# Reading a minibinder's interface with TsaE, mutation by mutation

The target, tRNA threonylcarbamoyladenosine biosynthesis protein TsaE from Rhodocyclales: MGAALAEALEPGLMIHLEGDLGAGKTTLTRAVLRALDFTGSVKSPTYTLIEPYAISRLNLYHFDFYRFTDPDEFLEAGLDEYFGGDGVCVVEWPQRAYPHLPPADVRITLRIEGTDRCAEVQGLSPRGQECARKIRKIVNP

The starting design, a 68-residue minibinder: MKPTKRQVKVVNGEPEIEIVIYRLDAKGNLHIKTISYERDKNGKLHQIIEEYELPASEVPADTKEILQ

Modelled complex:
């Protein structure tokens, strides 16, 4: 799934990652970066807010808003400059920055259902829908 | 905040939504459910549901890592 998402990425794609602590959000991001040939350490940017990655064919910005108590912190930190360009944005806890955070192209929700583990991938724009279709096709050709 | 260069199949200003649900069961099999929408020749929107299963031996290793 992570390698499939990495292959489906386009410049400027906005990805929202939802799910509780430990649901796999950072693990998914780590798998994406690994498939893009990033070999460094990947940890959630919970305290730094953002970790930028300049990798092979794209820039990727990993955000974590878990510690936001007020959405206006998004504007105060000047984070709007990272959106609307060619960078891929991967955002954990996107609801903590509503309404300032741009809308998702793709929403990925990770959850536990009894003994099962689930990922829901929603394409919310034309390019997000194409991304979701590509991921599914790569996982099950 | 710029969209892609082109938006296609937008209805009443709302994009078509595709949802893919991946469920890893306790035996390690991956269940895949796809929900998509297509327009017929009259422009009417139809919901299409597809379901697939991968046995544990065919599930990508990173998918098992993410969903464990």
């Amino acid at each position: 799934m992570g390698a499939a998402l990495a292959e489906a990425l386009e410049p400027g794609l906005m990805i929202h990652l939802e799910g509780d602590l430990g649901a796999g959000k950072t693990t998914l991001t780590r798998a994406v970066l690994r498939a893009l040939d990033f070999t460094g350490s990947v940890k959630s940017p919970t305290y730094t807010l953002i970790e930028p990655y300049a990798i092979s064919r794209l820039n990727l910005y990993h955000f974590d808003f878990y510690r936001f108590t007020d959405p206006d912190e998004f504007l105060e930190a000047g984070l709007d400059e990272y959106f609307g360009g060619d960078g891929v944005c991967v955002v954990e806890w996107p609801q903590r920055a509503y309404p300032h955070l741009p809308p998702a192209d793709v929403r990925i929700t990770l959850r536990i259902e009894g003994t099962d583990r689930c990922a829901e991938v929603q394409g919310l724009s034309p390019r997000g829908q194409e991304c979701a279709r590509k991921i599914r096709k790569i996982v099950n050709p | 905040m710029k969209p892609t260069k082109r938006q296609v199949k937008v209805v009443n200003g709302e994009p078509e939504i595709e949802i893919v649900i991946y469920r890893l069961d306790a035996k390690g099999n991956l269940h895949i459910k796809t929900i998509s929408y297509e327009r017929d020749k009259n422009g009417k929107l139809h919901q299409i549901i597809e379901e697939y299963e991968l046995p544990a031996s065919e599930v990508p290793a990173d998918t098992k890592e993410i969903l464990q």

Let's begin with the site, an exposed strand of the target flanked by helices. The binder's second strand and the loop before it ran alongside, making backbone hydrogen bonds from Glu18, Val20, Tyr22 and Leu24 to the target's Gly123, Val121, Ala119 and Arg117, respectively. On one side, the binder's sheet faced the target's Arg136, Val139 and Asn140. On the other, its C-terminal helix met the target's Met1, Thr27, Leu28 and Arg117.

Every structure and change in binding you'll hear about was computed, and none was measured. Mutations are always in the binder, and our first lead was the starting design.

## 1. Val20 to Lys and Arg23 to Glu

For predicted binding, Val20 to Lys with Arg23 to Glu was severely detrimental. Val20 had rested against the target's Arg136, and Arg23 against its Asp116 and Cys118. The variant could not be placed reliably, so its contacts are unknown. Each mutation would bring like charges together, a plausible cause, but we can't apportion the blame.

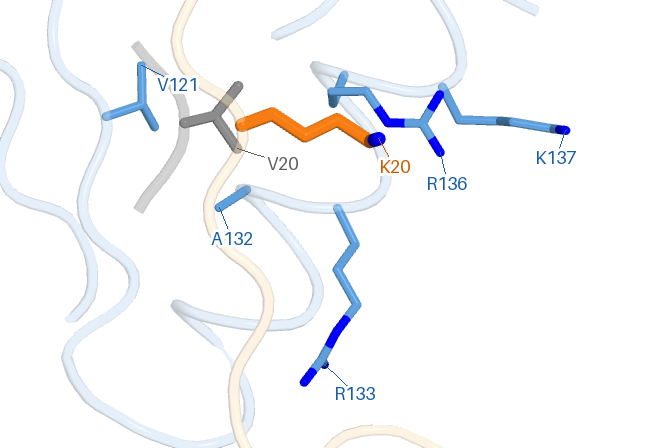
Val20 to Lys, with the variant laid onto the earlier pose near the target's Val121, Arg133 and Arg136, showing the old side chain in gray, the new in orange and target residues in blue. Here and below, any dashes link polar atoms that lie close in one sampled model; only those that persist from model to model count as bonds in the text.

## 2. Leu24 to Phe and Gln68 to Asn

Next came Leu24 to Phe with Gln68 to Asn, and the computed verdict was a badly impaired binder. Phe24 kept the backbone bond to the target's Arg117. Gln68 had also hydrogen-bonded to that arginine through its backbone, whereas Asn68 only grazed it. A loosened tail or an ill-fitting ring could have been responsible.

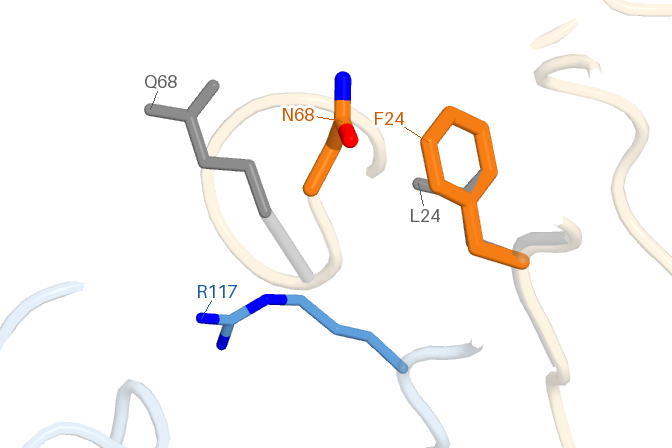
Leu24 to Phe and Gln68 to Asn, with the target's Arg117.

## 3. Tyr52 to Phe

With Tyr52 to Phe, predicted affinity went up. In the binder's fourth strand, the tyrosine had touched the target's Arg136 and Asn140; the phenylalanine touched Val139 and Asn140. The binder's Met1 and Ile32 also reached that valine, and Val20 reached the target's Ile135. Removing the hydroxyl may have let this face settle onto a greasier patch. This variant became the current lead.

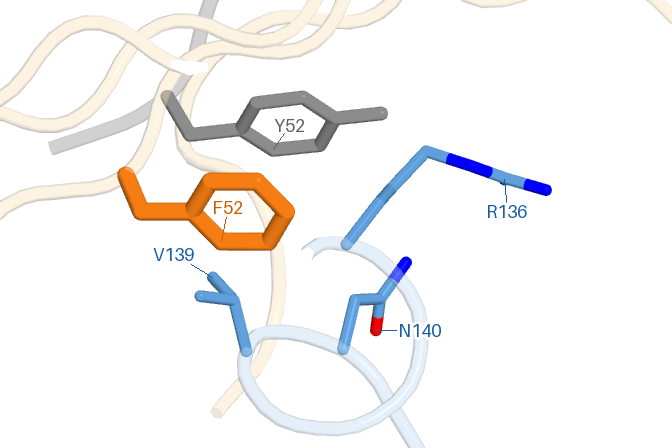
Tyr52 to Phe, with the target's Arg136, Val139 and Asn140.

## 4. Glu18 to His

Judged against the current lead, the modelled effect of Glu18 to His was neutral. This loop residue lost its salt bridge to the target's Arg133 but kept its backbone bond to Gly123 and its packing on Gln129. The charge pair was apparently dispensable here, as exposed ones often are. We stayed with glutamate.

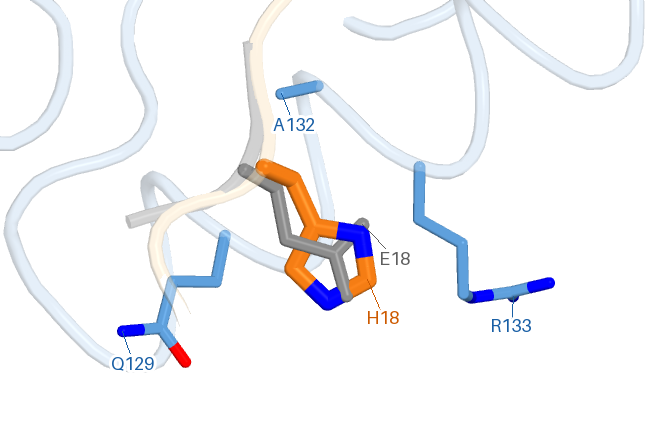
Glu18 to His, with the target's Gln129, Ala132 and Arg133.

## 5. Leu67 to Ala

The Leu67 to Ala mutant showed greatly diminished binding in the prediction. Like the leucine, this helix alanine touched the target's Arg117, and it even added a backbone bond there. Elsewhere, the binder's Ala26 lost its bond to the target's Asp116, and Glu38 and Glu50 lost salt bridges to the target's Arg136. Leucine's bulk may have helped seat the whole binder.

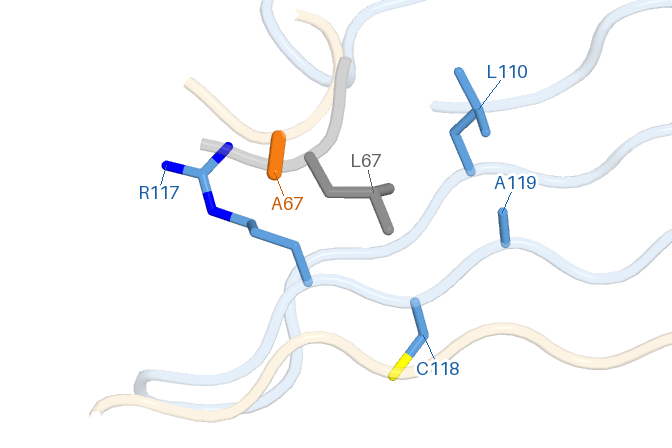
Leu67 to Ala, with the target's Leu110, Arg117, Cys118 and Ala119.

## 6. Ile17 to Asn and Ile66 to Phe

Combining Ile17 to Asn with Ile66 to Phe was detrimental to computed binding. In the loop, Asn17 kept its contacts with the target's Gln122 and Leu124 and added a hydrogen bond to Gln129. In the helix, Ile66 had nestled among the target's Met1, Thr27, Leu28 and Ala31; Phe66 kept only Met1 and turned toward Ala119. The ring may have fitted that hollow poorly, though neither mutation was tested alone.

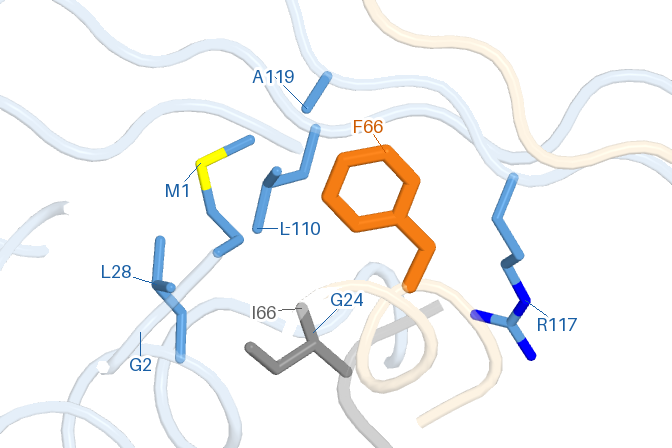
Ile66 to Phe, with target residues including Met1, Leu28 and Ala119.

## 7. Ile19 to Arg and Tyr22 to Trp

For Ile19 to Arg with Tyr22 to Trp, the prediction was an equivalent binder. Arg19 turned a packing contact with the target's Glu120 into a salt bridge. Trp22 preserved the tyrosine's contacts with the target's Met1 and Ala119 and reached Val121 and Ile135, while the binder's Phe52 slipped off the target's Val139. The added contacts brought no net gain, and the lead stood.

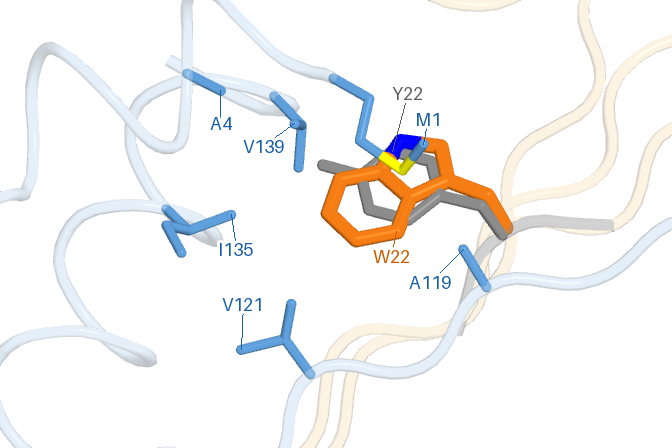
Tyr22 to Trp, with target residues including Met1, Ala119, Val121 and Ile135.

## 8. Thr4 to Ile

Under Thr4 to Ile, expected affinity rose. Neither residue, in the binder's first strand, made lasting contact with the target. Nearby, the binder's Met1 moved from the target's Val139 to Asn140 and formed a backbone bond with Pro141. Isoleucine suits strands and may have steadied this end of the binder, but the contacts offer no direct explanation. We carried it forward alongside Phe52.

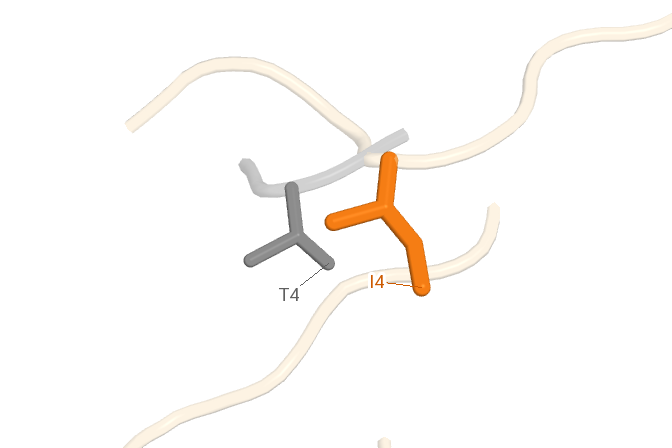
Thr4 to Ile, with no target residue near enough to be drawn.

## 9. Arg23 to His and Leu67 to Phe

Relative to the current lead, Arg23 to His with Leu67 to Phe brought a large reduction in predicted binding. His23 made a hydrogen bond to the target's Asp116 where arginine had made a salt bridge. Phe67 spread from the target's Arg117 onto Cys118 and Ala119, while the binder's Glu65 and Gln68 let go of the target's Thr27 and Arg117, respectively. The lost charge, a crowded helix, or both could account for this.

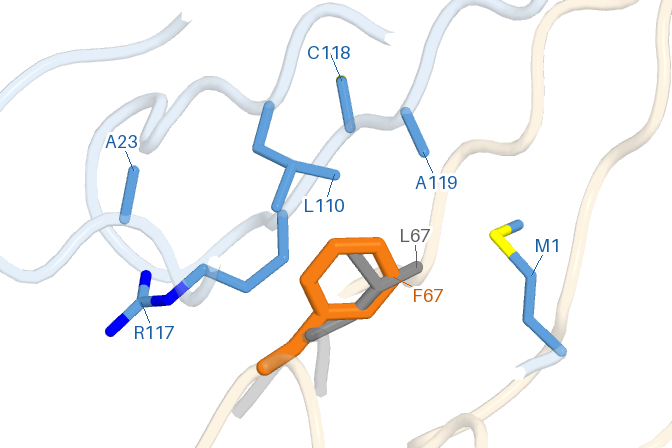
Leu67 to Phe, with target residues including Arg117, Cys118 and Ala119.

## 10. Ala26 to Lys

In the Ala26 to Lys mutant, modelled binding was preserved. This loop position traded a backbone bond to the target's Asp116 for packing against Thr115. Despite the nearby acid, the lysine formed no salt bridge, and the lead kept its alanine.

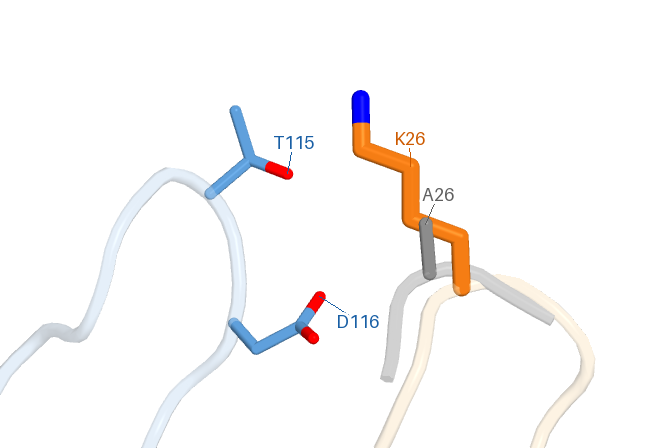
Ala26 to Lys, with the target's Thr115 and Asp116.

## 11. Ile19 to Thr and Gln47 to Arg

For predicted binding, Ile19 to Thr with Gln47 to Arg was beneficial. Thr19 stayed against the target's Glu120 but left Gln122; position 47, in the fourth strand, had no stable target contact before or after. The binder's Glu18 gained a salt bridge to the target's Arg136, and the binder's Met1 returned to the target's Val139. Threonine is polar and strand-friendly, which may suit a spot beside glutamate, but we can't separate the two contributions. Both joined the current lead.

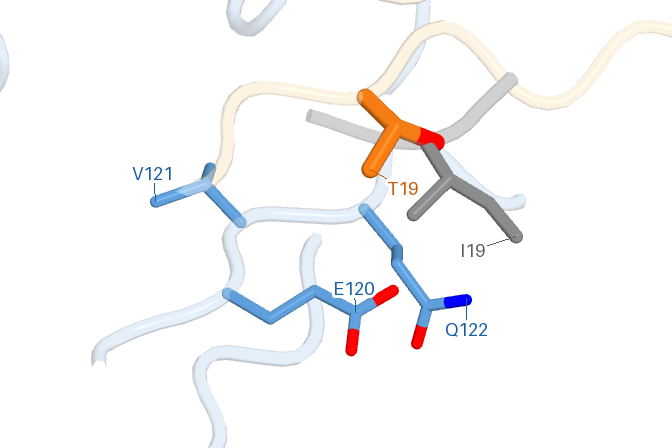
Ile19 to Thr, with the target's Glu120, Val121 and Gln122.

## 12. Met1 to Tyr

Then came Met1 to Tyr, and the computed verdict was an impaired binder. The binder's methionine had lain against the target's Val139, while tyrosine merely brushed Asn140 and Pro141. A flexible side chain may fit this edge better than a rigid ring.

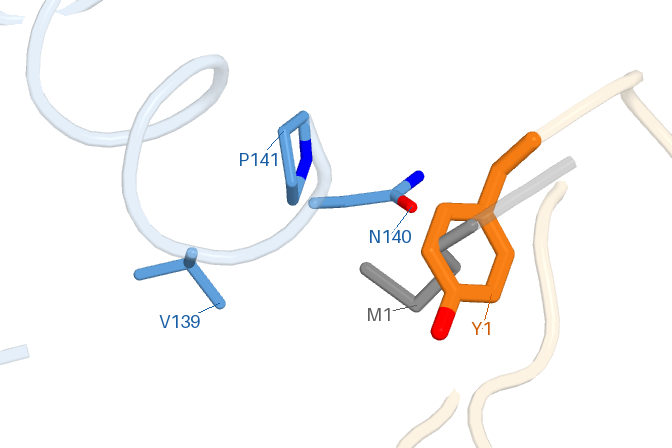
The binder's Met1 to Tyr, with the target's Val139, Asn140 and Pro141.

## 13. Leu24 to Pro

With Leu24 to Pro, predicted affinity fell steeply. The backbone bond to the target's Arg117 disappeared, the pose shifted, and the binder's Arg23 and Glu18 lost their salt bridges to the target's Asp116 and Arg136, respectively. Proline has no amide hydrogen and distorts strands, so it probably broke this end of the pairing.

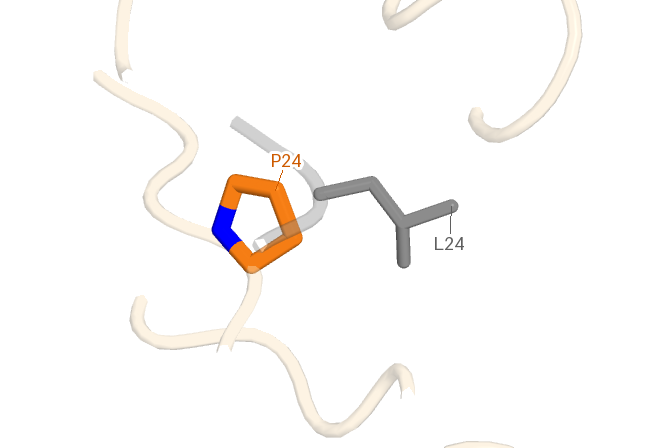
Leu24 to Pro, with the old binder laid onto the new pose and no target residue near enough to be drawn.

## 14. Ile32 to Val

Against the current lead, the computed effect of Ile32 to Val was neutral. Both side chains reached from the third strand to the target's Val139, so the extra carbon seemed to matter little. Isoleucine stayed.

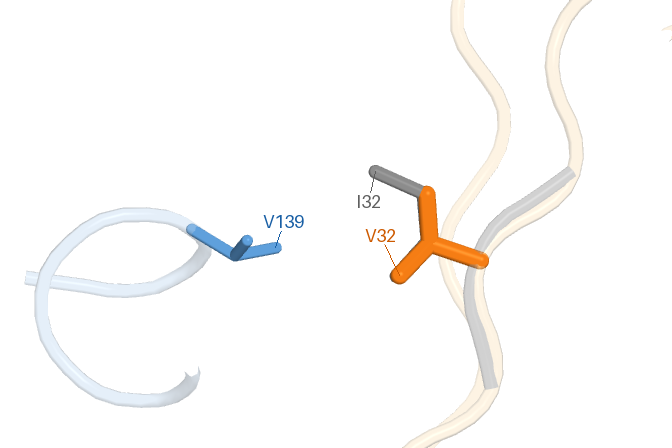
Ile32 to Val, with the target's Val139.

## 15. Tyr22 to Phe and Ala26 to Lys

The mutant pairing Tyr22 to Phe with Ala26 to Lys preserved predicted binding. Phe22 stopped packing on the target's Ala119 but retained the backbone bond to it, along with contacts to the target's Met1 and Val139. This time Lys26 kept the backbone bond to the target's Asp116. Since that lysine had been neutral alone, the tyrosine's hydroxyl looked dispensable. Neither mutation was adopted.

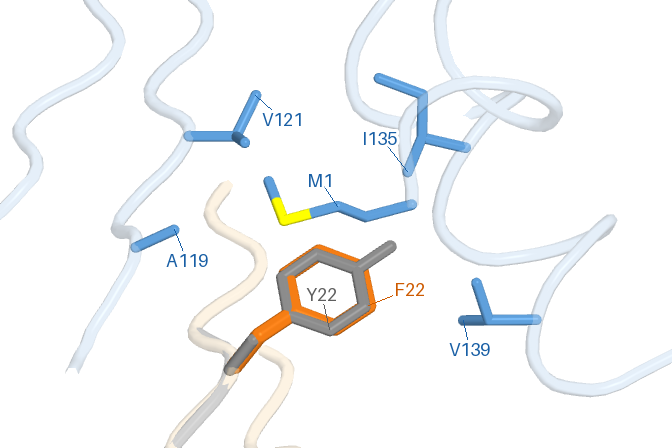
Tyr22 to Phe, with target residues including Met1, Ala119 and Val139.

## 16. Glu18 to Asn and Ile32 to Trp

For modelled binding, Glu18 to Asn with Ile32 to Trp was strongly detrimental. Asn18 held the backbone bond to the target's Gly123 but gave up salt bridges to Arg133 and Arg136. Trp32 still touched the target's Val139, while the binder's Met1 lost that contact. Histidine's earlier neutrality at position 18 makes the bulky tryptophan a suspect, although that earlier lead had no bridge from Glu18 to the target's Arg136 to lose.

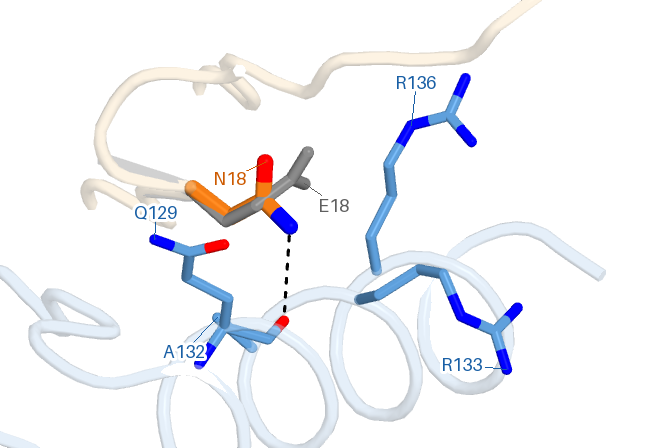
Glu18 to Asn, with the target's Gln129, Arg133 and Arg136.

## What this target wants

The best design overall carried Thr4 to Ile, Ile19 to Thr, Gln47 to Arg and Tyr52 to Phe. It was predicted to bind far better than the start, with a confidently modelled interface.

Its sequence: MKPIKRQVKVVNGEPEIETVIYRLDAKGNLHIKTISYERDKNGKLHRIIEEFELPASEVPADTKEILQ

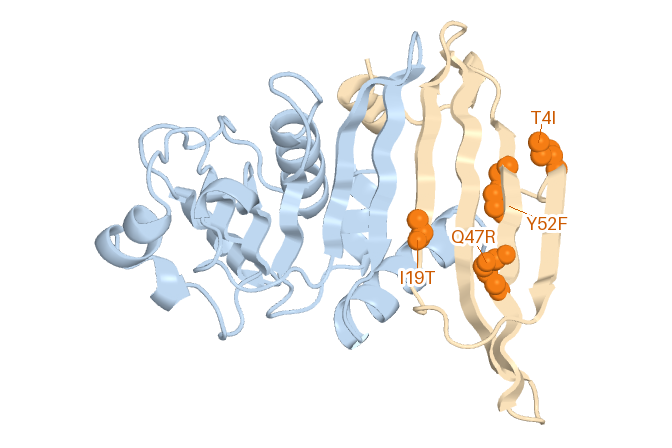
The whole final complex, with the target in pale blue, the binder in pale orange and side chains that differ from the start as orange spheres.

So what did the predictions favor? First, intact backbone pairing from binder positions 18, 20, 22 and 24 to the target's strand. Along it, they favored Val20 beside the target's Ile135 and Arg136, an aromatic ring at 22, Arg23 facing the target's Asp116, and Leu24. Proline at 24 was one to avoid, as was the pair of mutations that set like charges against the target.

Second, they favored well-fitted hydrophobic side chains on both flanks. Toward the target's Val139 and Asn140, that meant the binder's Met1, Phe52, and isoleucine or valine at 32. In the binder's helix, it meant Ile66 against the target's Leu28 and Leu67 against its Arg117. Shrinking Leu67 hurt predicted binding. So did every variant that introduced a ring at 1, 24, 32, 66 or 67, though only position 1 was tested alone.

Finally, they favored Ile4 and the Thr19 and Arg47 pair, even though positions 4 and 47 lay off the interface. An extra salt bridge or a larger contact surface was, by itself, no promise of better predicted binding.